# Mutations in a minibinder against dihydroneopterin aldolase

The target is bacterial dihydroneopterin aldolase.

Target sequence: MFYSKKTINFVMPEVKISVRGISVWAFHGLEKNEARLGSQFSIGFDAFYDEPSNPLKDTLKGRPDYARICNRIVELFKKQRYRLMEPLGAFIADTLLKEFPILTGVKIYIRKLKPALSLPVEYSEIEVTRIR

Starting binder sequence: ISEEEIKIVRKFGQATGIADTPAELRKRIATLEEALAKLKAEFPSSNFIANVEQFIAYYKRKLAQ

Computed backbone of the complex, before any changes:
Amino acid sequence: MFYSKKTINFVMPEVKISVRGISVWAFHGLEKNEARLGSQFSIGFDAFYDEPSNPLKDTLKGRPDYARICNRIVELFKKQRYRLMEPLGAFIADTLLKEFPILTGVKIYIRKLKPALSLPVEYSEIEVTRIR
Amino acid sequence: ISEEEIKIVRKFGQATGIADTPAELRKRIATLEEALAKLKAEFPSSNFIANVEQFIAYYKRKLAQ
Repeated sequence: MFYSKKTINFVMPEVKISVRGISVWAFHGLEKNEARLGSQFSIGFDAFYDEPSNPLKDTLKGRPDYARICNRIVELFKKQRYRLMEPLGAFIADTLLKEFPILTGVKIYIRKLKPALSLPVEYSEIEVTRIR
Repeated sequence: ISEEEIKIVRKFGQATGIADTPAELRKRIATLEEALAKLKAEFPSSNFIANVEQFIAYYKRKLAQ
């Protein structure tokens, strides 16, 4: 175990669960045609939590339900239109930490495919991290 | 792009989202297939046909799981 931790700091084991490639059509963006027609987005997240004290027990108890996190991300992503992806990502990350107290941190990835730029770009992407 | 095409594309985009149950998945697929049929009939050169097809395929794969 860790153990020995009388006079020293100890570190709880961290678990990361990740999802990538949540496809959503949405109307975020600065450009007029992005607001009118929308764009394809690919959303992802990393969610961090402390490993349960009985880590080999095959149960959801003490672990986040990532399917609920996926659904909540899509709801928040489509709740209202944003001009910029950064405040959208921040809103989602902050809300997830409030609603899923088991999480010690979260990172949100928002990728906009074929953004409205003057150059041929396959995607633009932001990442927003929040630590409890 | 005509206003009629924009209406169809917006309906498609608004219809994407969470679908947790088979009934929800079937409803989304039906809405997207309606939009696709309209695009193919009225705007066969639309750049959005491929996007609608991609989302239909995604929801159908989820329904099959």

Nothing here is measured: all structures and all effects on binding are computed predictions.

## Trial 1: Gln14Asn/Phe48Tyr

In the starting binder, Gln14 of helix 1 lies against target Phe27, and Phe48 of helix 3 against target Trp25 and Leu37. The modelled Gln14Asn/Phe48Tyr pair seems favorable to binding, and the variant becomes the current lead. Tyr48 keeps the ring's contacts, while the shorter Asn14 only grazes target Phe27 and Lys78. These contacts do not explain the gain, and neither mutation can be credited alone.

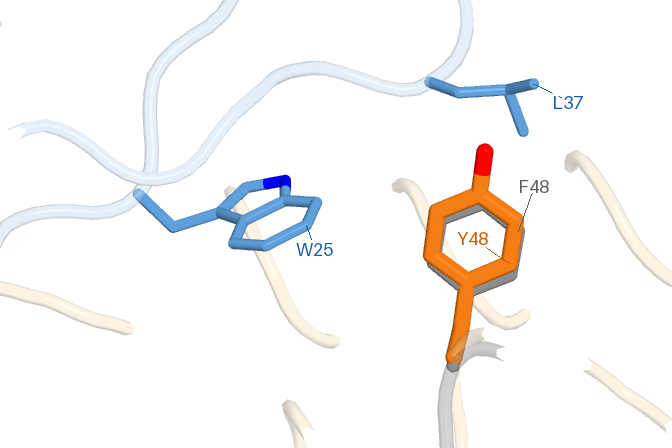
Phe48Tyr beside target Trp25 and Leu37, with the old side chain in gray, the new one in orange and target residues in blue. Each close-up shows one of several predicted models, with close polar atoms joined by dashes; the text counts only contacts that most of the models share.

## Trial 2: Phe12Tyr/Asn51Ala

Binder Phe12 (helix 1) and Asn51 (helix 3) both rest on target Trp25. Phe12Tyr/Asn51Ala is predicted to strongly disfavor complex formation and is dropped. No reliable bound arrangement emerges. Burying a hydroxyl at position 12 or trimming position 51 could each spoil the fit around the indole.

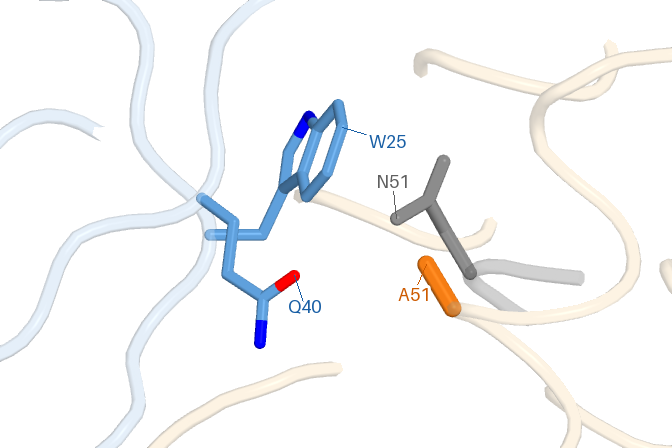
Asn51Ala with target Trp25 and Gln40.

## Trial 3: Ile6Lys

Binder Ile6, in helix 1, makes a hydrophobic contact with target Leu37. The Ile6Lys variant is predicted to lose much of its affinity and is discarded. It cannot be placed on the target with confidence. A charged side chain probably suits the leucine poorly, and nearby target Arg36 may repel it.

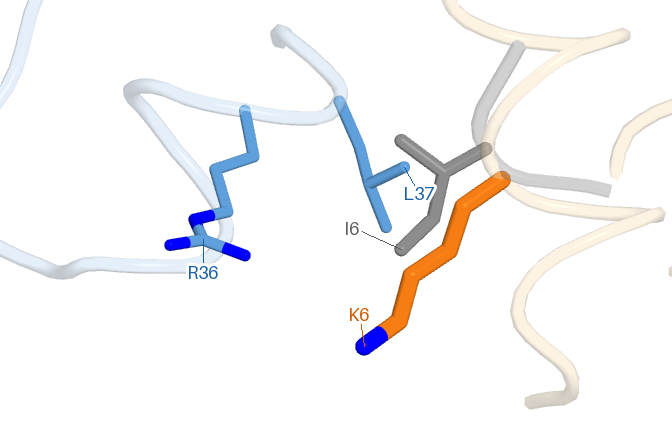
Ile6Lys with target Arg36 and Leu37.

## Trial 4: Asp20Asn/Arg28Lys

Binder Asp20, in a loop, hydrogen-bonds to target Asn71, while Arg28 in helix 2 has no lasting target contact. Placed in the current lead, Asp20Asn/Arg28Lys favorably shifts predicted binding, and both mutations are kept. Asn20 only brushes Asn71 here, although later models of the lead show a hydrogen bond, and Lys28 still has no steady partner. Removing a charge at the interface may help, but the contacts give no clear reason.

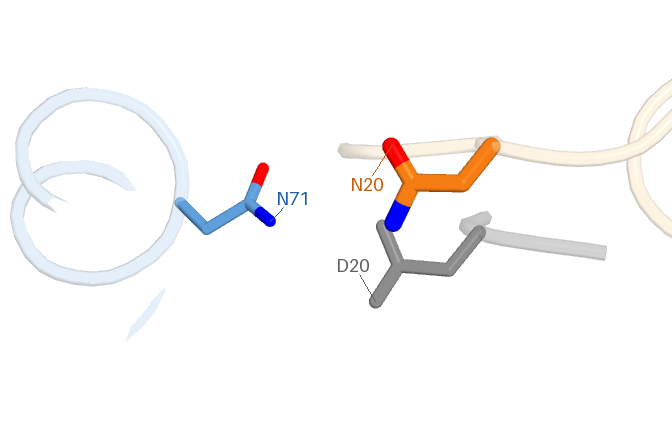
Asp20Asn with target Asn71.

## Trial 5: Tyr48Asn

Binder Tyr48 spans target Trp25 and Leu37. In the model, Tyr48Asn seems highly unfavorable to binding, so tyrosine stays. Asn48 scarcely reaches either residue, and binder Ile6 also loses contact with Leu37. Since phenylalanine and tyrosine both cover this patch, a small polar amide probably lacks the necessary nonpolar surface.

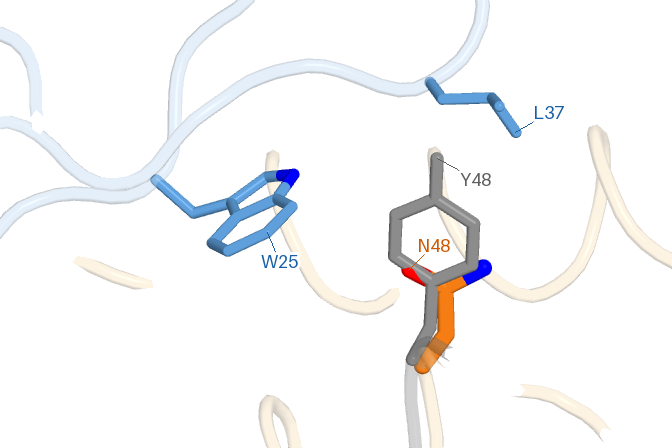
Tyr48Asn with target Trp25 and Leu37.

## Trial 6: Ile6Val/Val9Ile

Binder Ile6 and Val9, about a turn apart in helix 1, both touch target Leu37. By prediction, Ile6Val/Val9Ile likely favors complex formation, and the variant becomes the current lead. Both residues still meet Leu37, and Val6 also lies against target Arg36. Moving a methyl group's worth of bulk along the helix may improve the fit, though the separate contributions are unknown.

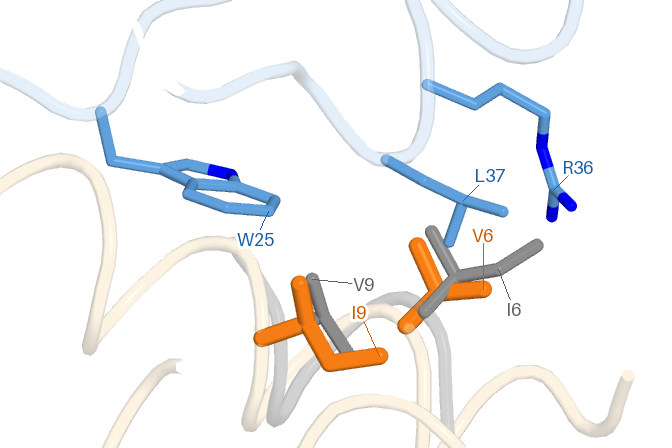
Ile6Val/Val9Ile with target Trp25, Arg36 and Leu37.

## Trial 7: Tyr58Met

Binder Tyr58, in helix 3, makes no persistent contact with the target. The Tyr58Met variant gains predicted affinity and takes over as the current lead. Met58 settles against Ser23 on a target strand. Its flexible side chain plausibly reaches a surface that the rigid ring cannot, extending the interface.

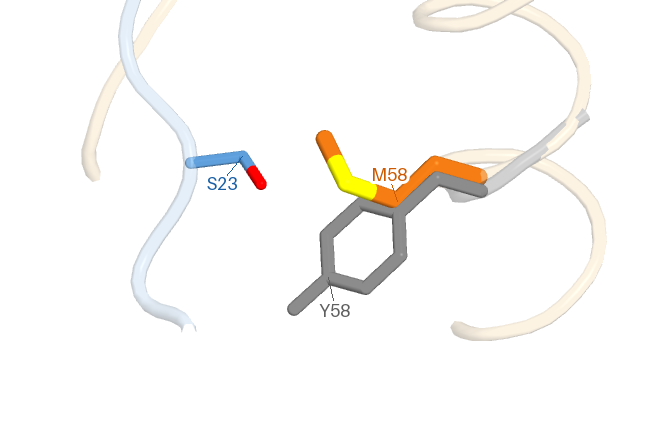
Tyr58Met with target Ser23.

## Trial 8: Glu3His

Binder Glu3, near the start of helix 1, forms a salt bridge with target Arg36. Glu3His leaves predicted binding about where it was and is not adopted. His3 finds no steady partner. The salt bridge therefore appears to contribute little, perhaps because water competes for charges at the rim of the interface.

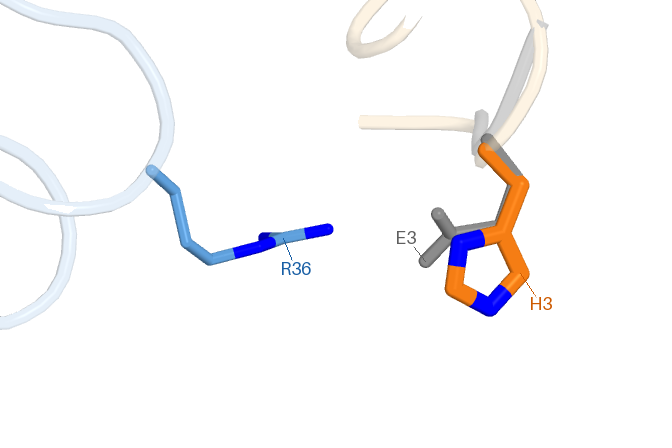
Glu3His with target Arg36.

## Trial 9: Ile9Met/Phe55Leu

Binder Ile9 touches target Leu37, and Phe55 in helix 3 covers target Ser23, Val24, Trp25 and Gln40. Ile9Met/Phe55Leu seems very unfavorable to modelled binding and is set aside. Met9 reaches both Trp25 and Leu37, but Leu55 only skims Ser23, Trp25 and Gln40. Binder Ile1 and Glu5 pick up contacts, while binder Arg10 loses its hydrogen bond to the target Arg36 backbone. Loss of the broad aromatic face is a plausible cause, though Met9 may share responsibility.

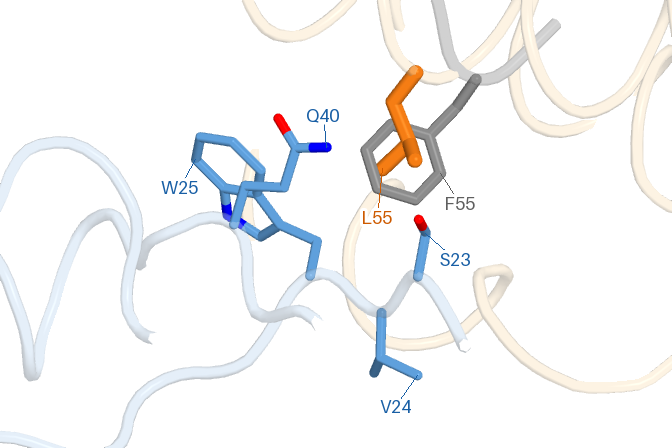
Phe55Leu with target Ser23, Val24, Trp25 and Gln40.

## Trial 10: Phe12Pro/Met58Leu

Binder Phe12 rests on target Trp25, and Met58 on target Ser23. Phe12Pro/Met58Leu is expected to heavily disfavor complex formation and is not kept. The model finds no dependable binding mode. Proline removes the aromatic ring and lacks the backbone NH that a helix needs, so it may distort helix 1. The effect of Leu58 cannot be separated.

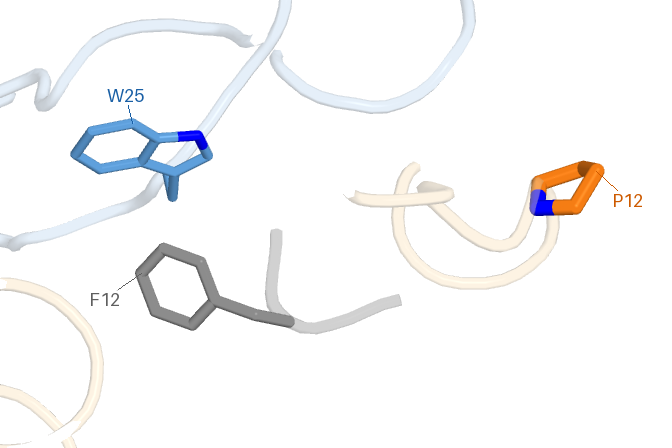
Phe12Pro with target Trp25, the variant being superimposed on the earlier design's pose.

## Trial 11: Phe12Leu/Phe55Gln

Binder Phe12 and Phe55 both contact target Trp25, with Phe55 also covering target Ser23, Val24 and Gln40. The Phe12Leu/Phe55Gln variant suffers a large loss of predicted affinity, and the current lead stands. Its placement on the target is uncertain. Removing both rings probably leaves too little surface to cradle the tryptophan.

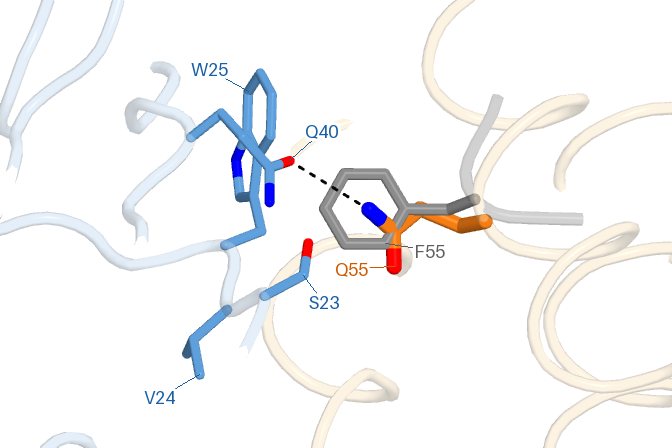
Phe55Gln with target Ser23, Val24, Trp25 and Gln40.

## Trial 12: Ile9Val/Phe55Arg

Binder Ile9 meets target Leu37, while Phe55 lies across the target strands at Ser23, Val24, Trp25 and Gln40. Ile9Val/Phe55Arg shifts predicted binding sharply for the worse and is rejected. Val9 still touches Leu37, and Arg55 hydrogen-bonds to Ser23 and Gln40. Elsewhere, hydrogen bonds to target Lys78 rearrange, and those from binder Thr16 to the Trp25 backbone and from binder Asn20 to target Asn71 disappear. The new polar contacts apparently do not replace the ring's packing, although Val9 may also cost something.

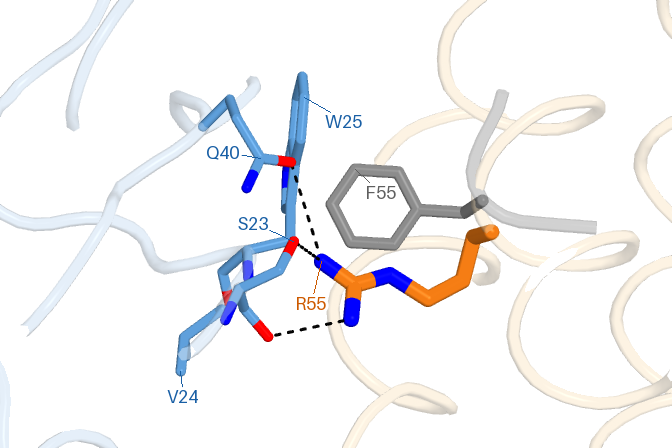
Phe55Arg with target Ser23, Val24, Trp25 and Gln40.

## Trial 13: Asn51His/Phe55Ser

Binder Asn51 and Phe55, a turn apart in helix 3, share contact with target Trp25. In the prediction, Asn51His/Phe55Ser seems markedly unfavorable to binding, and neither mutation is retained. His51 stays on Trp25, but Ser55 has no stable target contact and binder Thr16 no longer lies against the tryptophan. Serine is probably too small to fill the space left by the ring, though His51 is not tested alone.

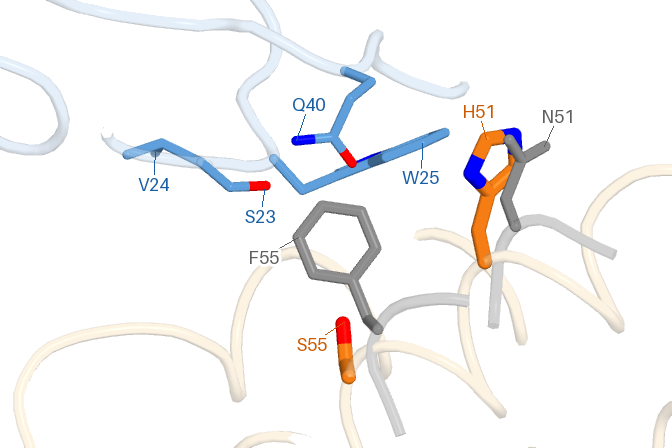
Asn51His/Phe55Ser with target Ser23, Val24, Trp25 and Gln40.

## Trial 14: Ile9Leu

Binder Ile9 sits against target Leu37. Ile9Leu is predicted to leave complex formation essentially unaffected, so isoleucine remains. Leu9 keeps the contact. Binder Ile1 and Glu5 gain contacts with target Arg36 and Leu37, respectively, while binder Val6 loses Leu37. Binder Arg10 gives up its bond to the Arg36 backbone and sits near that residue's like charge. These changes may cancel, suggesting that position 9 accepts either isomer.

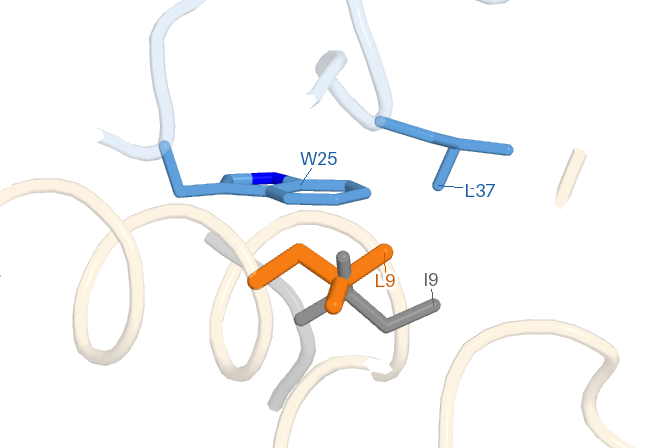
Ile9Leu with target Trp25 and Leu37.

## Trial 15: Asn14Met/Thr16Ser

In the current lead, the backbones of binder Asn14 and loop residue Thr16 hydrogen-bond to target Lys78. Thr16 also rests on target Trp25 and bonds to its backbone. The Asn14Met/Thr16Ser variant loses predicted affinity and is not carried forward. Met14 lies against target Phe27, and Ser16 bonds to Lys78 but loses both interactions with Trp25. Threonine's methyl group may help seat the loop on the tryptophan, although Met14 could also contribute to the loss.

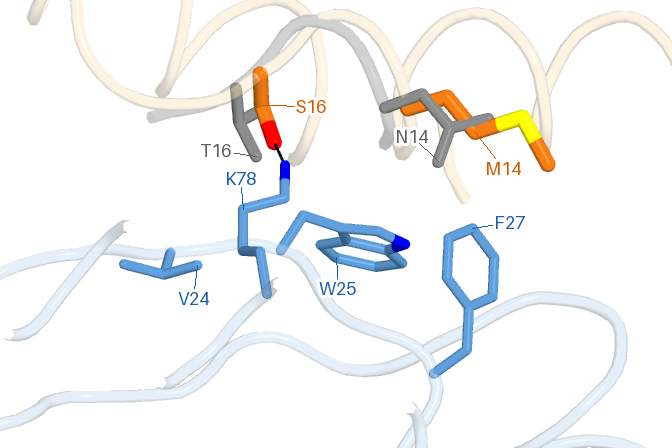
Asn14Met/Thr16Ser with target Val24, Trp25, Phe27 and Lys78.

## Trial 16: Arg10Met/Thr16Asp

Binder Arg10, in helix 1, lies on target Phe27 and hydrogen-bonds to the backbone of target Ala35 and Arg36. Binder Thr16 links target Trp25 and Lys78. Arg10Met/Thr16Asp shifts computed binding very unfavorably and is dropped. Asp16 preserves the threonine's contacts and adds a salt bridge with Lys78, whereas Met10 only grazes Phe27 and Arg36. Methionine cannot donate arginine's side-chain hydrogen bonds, a likely cause, though partly burying Asp16 could also be costly.

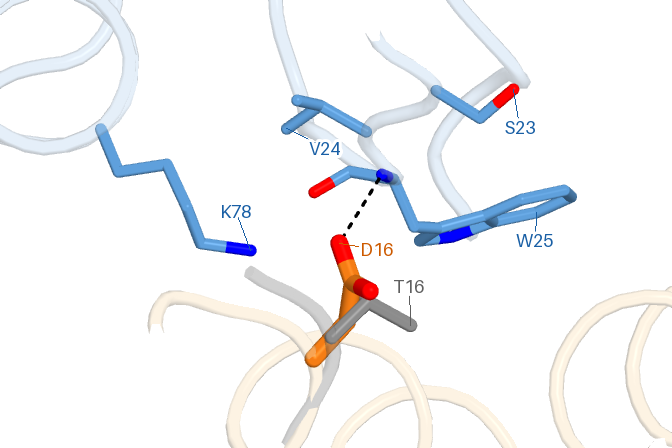
Thr16Asp with target Ser23, Val24, Trp25 and Lys78.

## Trial 17: Ile9Val/Phe12Ile

Binder Ile9 and Phe12 contact target Leu37 and Trp25, respectively. Ile9Val/Phe12Ile seems strongly unfavorable to predicted binding, and the current lead is unchanged. Val9 keeps its contact, but Ile12 no longer engages the target, and the bonds to target Lys78 rearrange. Valine already occupies position 9 in the starting binder, so the missing ring is the likelier cause.

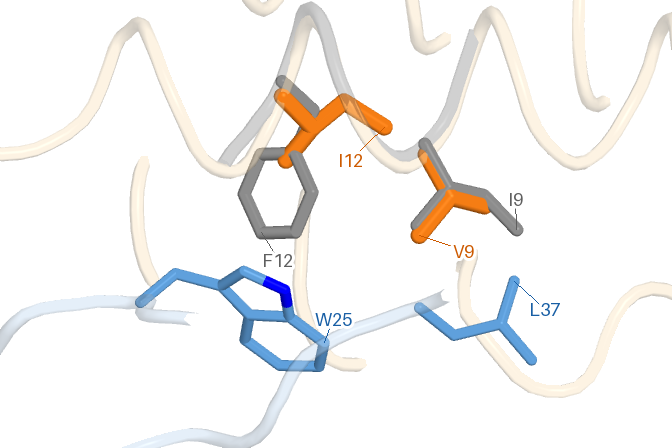
Ile9Val/Phe12Ile with target Trp25 and Leu37.

## Final design

The best design is the variant from trial 7, which carries Ile6Val/Val9Ile/Gln14Asn/Asp20Asn/Arg28Lys/Phe48Tyr/Tyr58Met. It is predicted to bind far better than the starting binder, and its interface is modelled with confidence.

Final binder sequence: ISEEEVKIIRKFGNATGIANTPAELRKKIATLEEALAKLKAEFPSSNYIANVEQFIAMYKRKLAQ

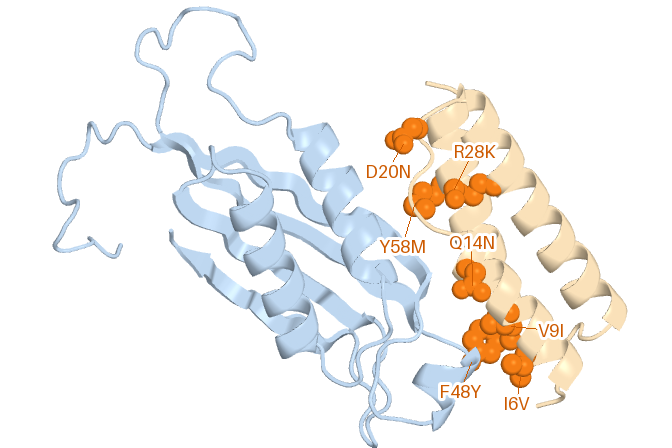
The final complex, with the target in pale blue, the binder in pale orange and side chains that differ from the start as orange spheres.

## What the predictions favor

The predictions favor enclosing target Trp25 with aromatic rings at binder positions 12, 48 and 55, alongside Asn51. Tyrosine serves at 48, where asparagine does poorly. Every variant replacing Phe12 or Phe55 fares far worse, even with tyrosine at 12, although each carries a second mutation. Target Leu37 suits aliphatic partners, with valine at binder position 6 and isoleucine or leucine at 9. Methionine at 58 extends the interface to target Ser23.

Among polar contacts, the models favor keeping binder Arg10 against the backbone of target Ala35 and Arg36, and binder Thr16 between target Trp25 and Lys78, again on evidence from paired mutations. Binder Asn20 suits target Asn71, while the salt bridge from binder Glu3 appears dispensable. The changes to avoid are lysine at position 6, proline within helix 1, and trading the aromatic rings for smaller or polar side chains, even ones that add hydrogen bonds.